Fitting a minibinder to a site of mixed charge

A surface that mixes charged and greasy groups poses an awkward problem: a binder must cover the hydrophobic parts without burying charges that have no partner. This site, on a glutathione-specific gamma-glutamylcyclotransferase from Myxococcota, combined an acid-rich helix with loops bearing aromatic rings, arginines and exposed backbone.

Target sequence: MWIFGYGSLIWRPDFPFTEKRVAVLHDWERRFYQASPDHRGTPAAPGRVVTLLQAPGEAVWGMAYKPQPEVLETILYDLDVREQAGYEHHRVVVDWMEDGEHVGTIEDVLVYVAGPNNPNFIGEAPYEDMAAHILRSRGPSGDNIEYLLKLAESLKEMGAFDEHVLTLAEIARKKILS

Starting binder, 75 residues: NNVAYFQHKAQLYKLAGADRSILKRLVDYVVAGDYEAAWRYLRENTDAEVSEESFRALFDTLAELERERPGGIQF

The binder's first two helices lay against the target's helix around T74, Y77 and D78, while its C-terminal tail reached the target's Y6, H39 and Y87. Each mutant was compared with the baseline, the best design up to that point. Every structure and binding outcome here was computed, and nothing was measured.

1. Let's talk about F6W + I73W + Q74V. It hurt predicted binding. Both binder tryptophans added hydrogen bonds, W6 to the backbone of target D14 and W73 to target D78. However, V74 could not keep glutamine's hydrogen bond to target H39, and binder Y5 lost its bond to D78. The larger rings may have gained contacts at their neighbours' expense.

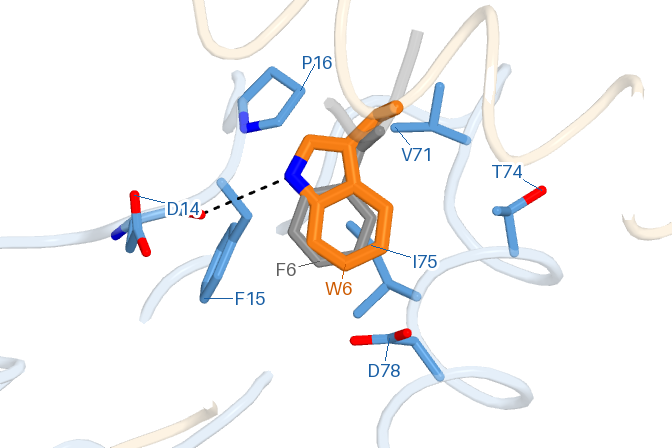
F6W beside target F15, P16, V71 and I75, with the old side chain gray, the new one orange and target residues blue. Each close-up shows one of several predicted models, with close polar atoms joined by dashes; the text follows the consensus of the predictions, so the two can differ.

2. Within the binder, the A10N + F75Q change decreased predicted affinity. N10 reached the backbone of target E70, and Q75 bonded to the backbone of target F4 and Y6. But the binder's terminal ring, which had rested against target Y87, was gone, and polar contacts may have been poor compensation.

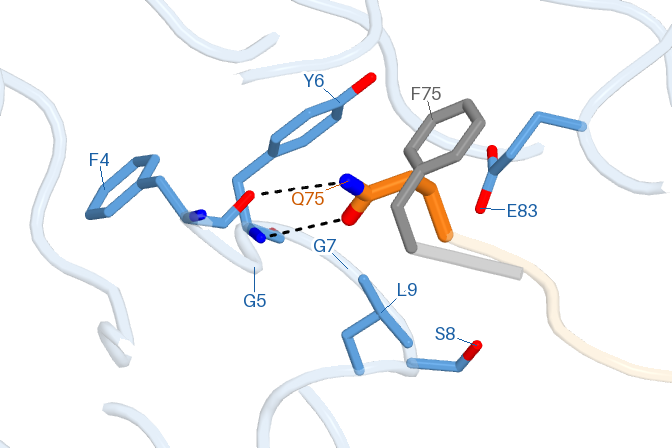
F75Q among target F4, Y6, S8 and L9.

3. Introducing F6P + A10I + L23V greatly decreased predicted affinity, leaving no reliable model of the complex. Binder F6 had nestled among target F15, P16, V71 and I75. Proline removes that ring and disrupts helical hydrogen bonding, making it the likeliest culprit, though it was not tested alone.

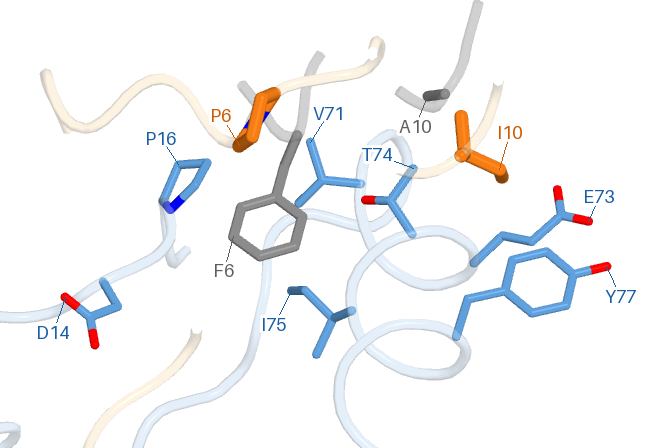
F6P and A10I near target P16, V71, T74 and I75.

4. What L23P + R69P + F75L did, basically, was reduce modelled binding. Binder P23 still touched target Y77, and L75 still touched target Y87, but P69 gave up arginine's salt bridge to target D78. That loss, or a proline straining the second helix, could explain the drop.

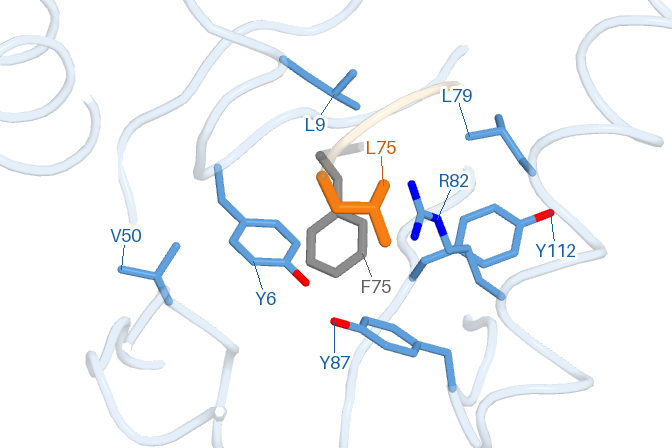
F75L near target L9, R82, Y87 and Y112.

5. Next came N2Q + L23I + P70A, which badly hurt predicted binding. Binder Q2 bonded to the backbone of target P13 and F15, and I23 stayed on target Y77. A70 lost proline's backbone bond to target H39, while binder Y5 and K9 lost contacts along the target helix. These shifts do not readily explain so large a fall.

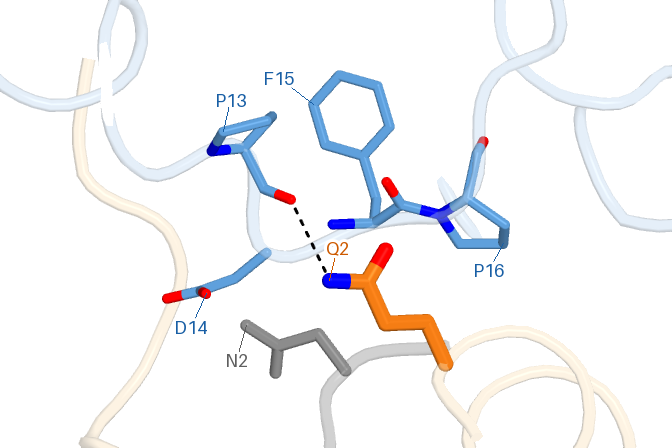
N2Q alongside target P13, D14 and F15.

6. The N2L + R67A change left predicted affinity about the same. Binder L2 kept the contact with target D14 and added one with F15, while position 67 had no consistent partner as either residue. Both positions appeared tolerant in this setting.

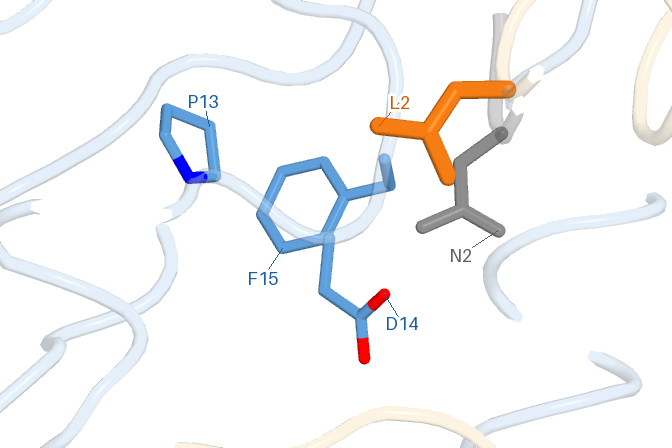
N2L next to target P13, D14 and F15.

7. Introducing V3K + L23F + R69L decreased predicted affinity. Binder K3 still met target P16, and F23 extended from target Y77 to T74. L69, however, had no lasting contact, so the bridge to target D78 vanished again. Extra hydrophobic contact apparently did not cover the losses.

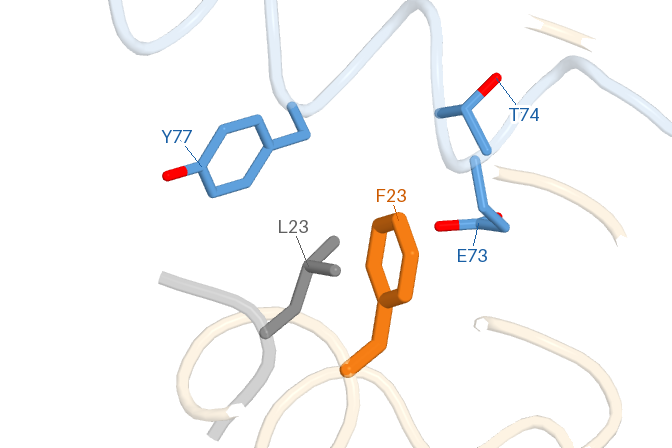
F23, from the L23F substitution, beside target E73, T74 and Y77.

8. What V3I + Y5W + I73V did was sharply reduce modelled binding, and no dependable placement of the binder emerged. Y5W removed a hydroxyl suited to bonding with target D78, and I73V shortened a side chain that had leaned on target L79. Without a trustworthy structure, the cause remained open.

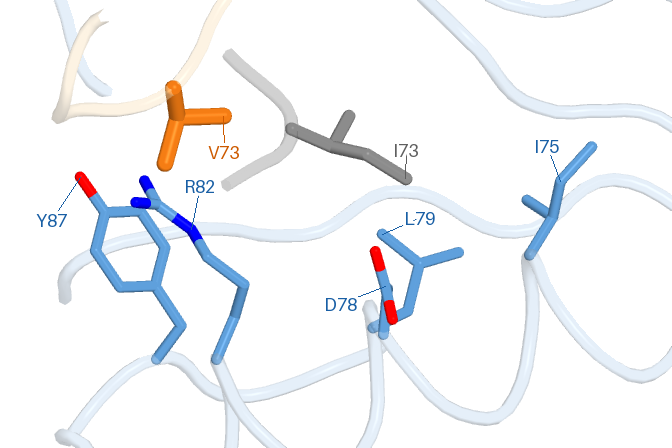
I73V laid onto the earlier design's pose, near target I75, D78 and L79.

9. Consider N2H + A10H + R69K. It hurt predicted binding. The binder's histidines bonded to the backbone of target D14 and E70, respectively. K69 kept the positive charge but not the salt bridge to target D78, suggesting that arginine's reach and broad charged tip mattered.

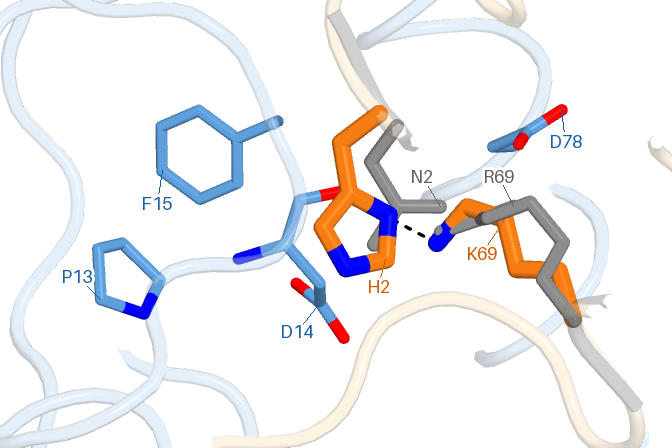
N2H and R69K with target D14, F15 and D78.

10. Within the binder, Y13D + R20K decreased predicted affinity. Y13 had covered target E73 and T74, whereas D13 only grazed T74 and brought a negative charge toward an acidic helix. Binder K20 kept the salt bridge to target D80 but lost the one to E73. Either substitution could have contributed.

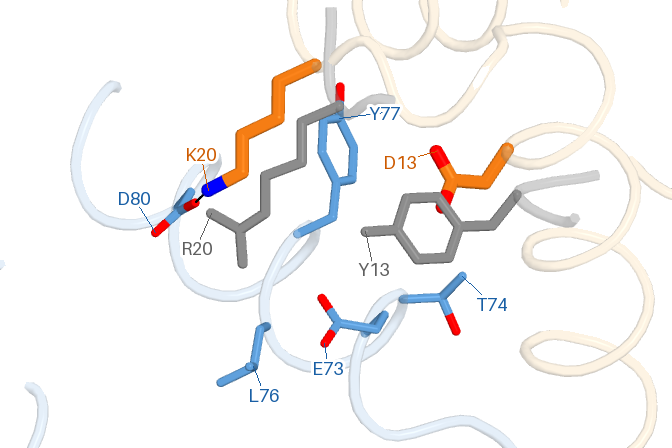
R20K and Y13D facing target E73, T74, Y77 and D80.

11. Introducing N2L + Y5F + F75Y decreased predicted affinity. Binder Y75 touched more of the target, including L9, L79 and Y112, but F5 lacked the hydroxyl that had bonded to target D78. Since N2L had been tolerated earlier, suspicion fell on the hydroxyl removed at position 5 or the one added at 75.

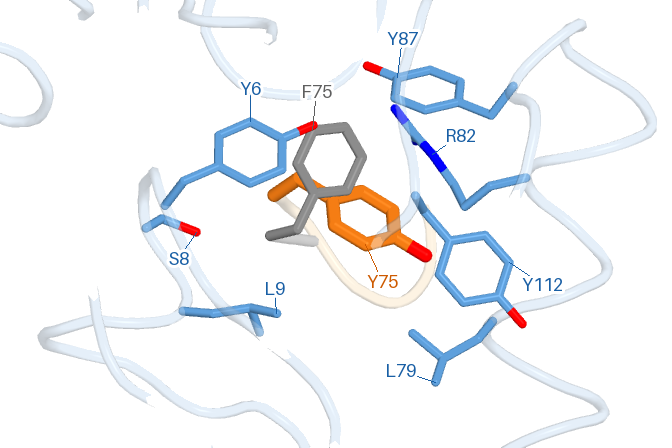
F75Y among target L9, L79, Y87 and Y112.

12. What V3T + A10S did, basically, was boost predicted binding, and this mutant became the baseline. Binder T3 largely withdrew from target P16. Where A10 had only brushed the surface, S10 hydrogen-bonded to target T74 and the backbone of E70, and binder R69 gained a bridge to target E83. Asparagine and histidine at position 10 had also reached E70, so serine's small size and bond to T74 may have set it apart, though no mutant isolated it.

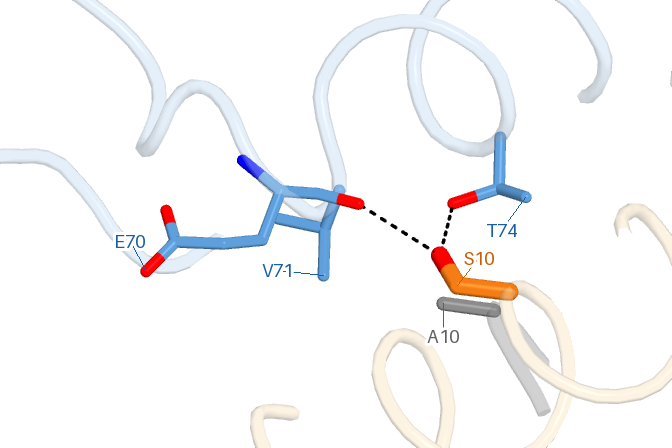
A10S beside target E70, V71 and T74.

13. Let's turn to R20E + F75H. It hurt predicted binding severely. Binder E20 replaced a salt bridge to target D80 with a like charge, which would be expected to repel. H75 kept touching target Y87 and Y112 but lost Y6, L79 and Q84, perhaps being too small and polar for that space.

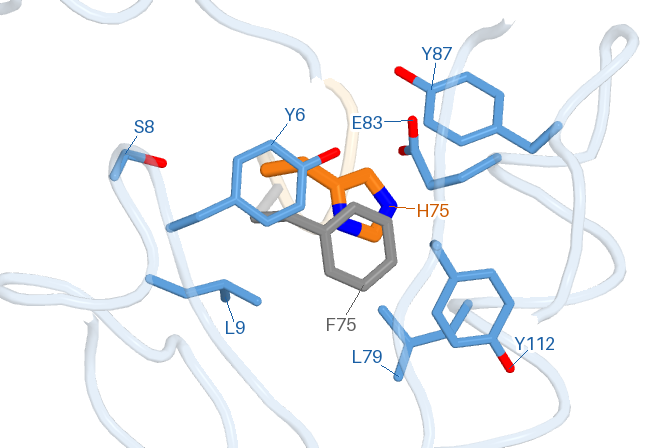
F75H near target Y6, L79, Y87 and Y112.

14. The N1W + R20Y change decreased predicted affinity. Binder W1 lost the backbone bond to target F15 and found no stable replacement. Y20 hydrogen-bonded to target E73 and lay against Y77 and V81, but a neutral ring could not supply the salt bridge to D80, which may have mattered more.

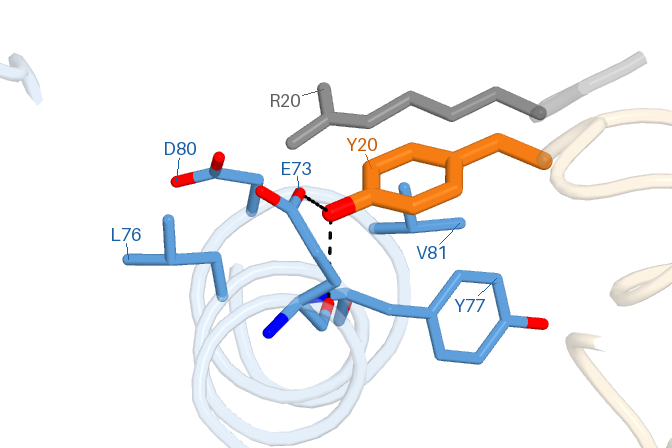
R20Y alongside target E73, Y77, D80 and V81.

15. Introducing N1S + K9L + Q74E increased predicted affinity, and all three joined V3T + A10S in the new baseline. Binder E74 formed salt bridges with target R12 and R40 and hydrogen bonds with S8, where glutamine had mainly engaged H39. L9 kept the contact with target T74, giving up lysine's bridge to D78 but also its unfavorable closeness to R82. S1 rested against target F15. The new charge pairing was a plausible driver, although the credit could not be divided.

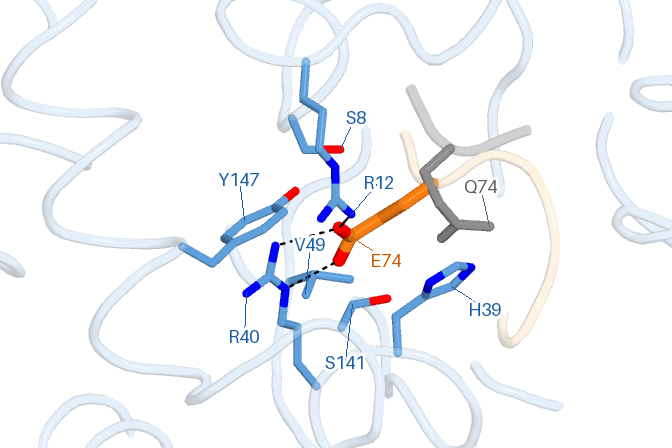
Q74E among target S8, R12, H39, R40 and Y147.

16. What S1V + T3N + R20H did was reduce modelled binding. Binder V1 let go of target F15, while N3 made contact with P16. H20 stayed on target Y77 but, being shorter than arginine and mostly neutral, no longer paired with D80.

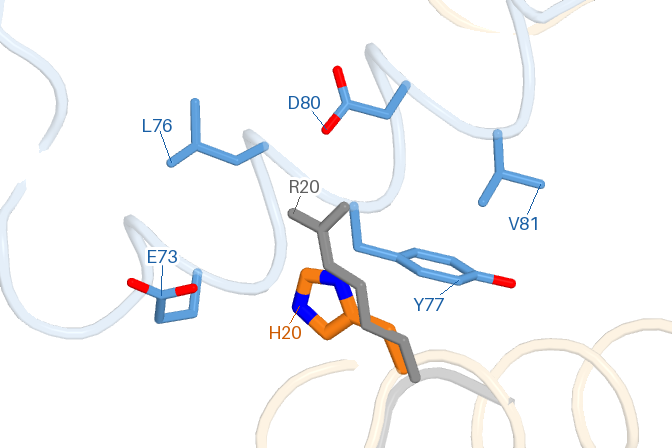
R20H near target Y77, D80 and V81.

17. Now for N2L + T3V + A18G, which hurt predicted binding. Binder V3 regained target P16, but L2 lost asparagine's bond to the backbone of target D14, and binder S1 slipped off F15. G18, like alanine, had no regular target contact. N2L may have cost more here than earlier because there was now a hydrogen bond to lose.

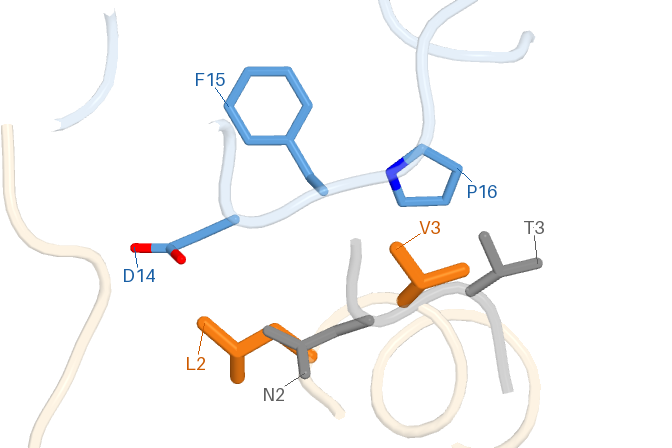
N2L and T3V beside target D14, F15 and P16.

18. Within the binder, F6I + L23Y + F75Y greatly decreased predicted affinity, and the complex could not be modelled with confidence. F6I took the ring out of the target's F15, V71 and I75 patch, while L23Y added bulk at the contact with target Y77. F75Y had previously allowed a bound model, hinting that the other substitutions or the combination were responsible.

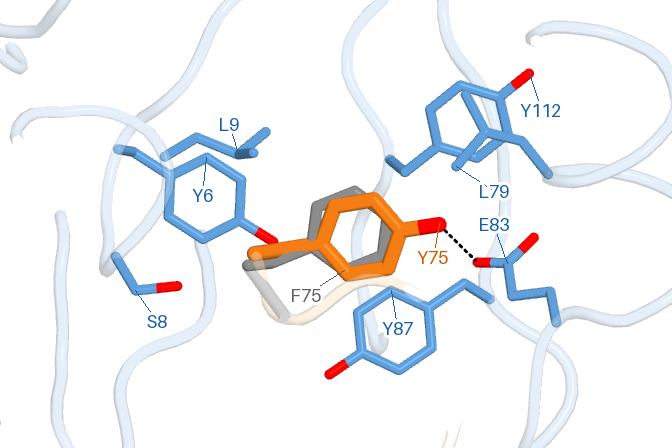
F75Y with target Y6, L9, Y87 and Y112.

The best design overall was mutant 15, carrying N1S + V3T + K9L + A10S + Q74E. Its predicted binding was far better than the starting binder's, and its interface was modelled with confidence.

Final sequence: SNTAYFQHLSQLYKLAGADRSILKRLVDYVVAGDYEAAWRYLRENTDAEVSEESFRALFDTLAELERERPGGIEF

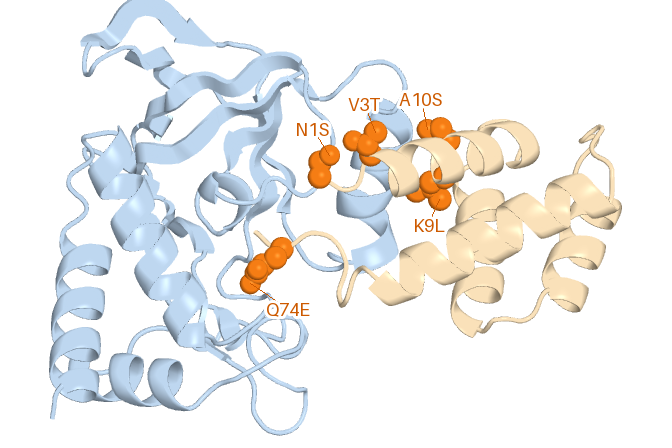
The final complex, with the target pale blue, the binder pale orange and side chains that differ from the start as orange spheres.

What did this target want? Since substitutions always came in groups, the preferences are inferences. The predictions favored two phenylalanine anchors: binder F6 against target F15, P16, V71 and I75, and binder F75 among target L9, L79, Y87 and Y112, with its backbone bonded to G7 and S8. Binder Y13, L23 and I73 added hydrophobic contact with target T74, Y77 and L79, respectively.

They also favored charges matched locally: binder arginines at 20 and 69 for target D80 and D78, and glutamate at 74 for target R12 and R40. Along the binder's first helix, they favored tyrosine at 5, uncharged leucine at 9 and a small hydroxyl at 10 for target T74.

The predictions disfavored mutants with prolines in the contacting helices, acids facing the target's acidic helix, or replacements for either anchor or either bridging arginine. Additional contacts repeatedly failed to improve modelled binding when a salt bridge was lost and none was gained.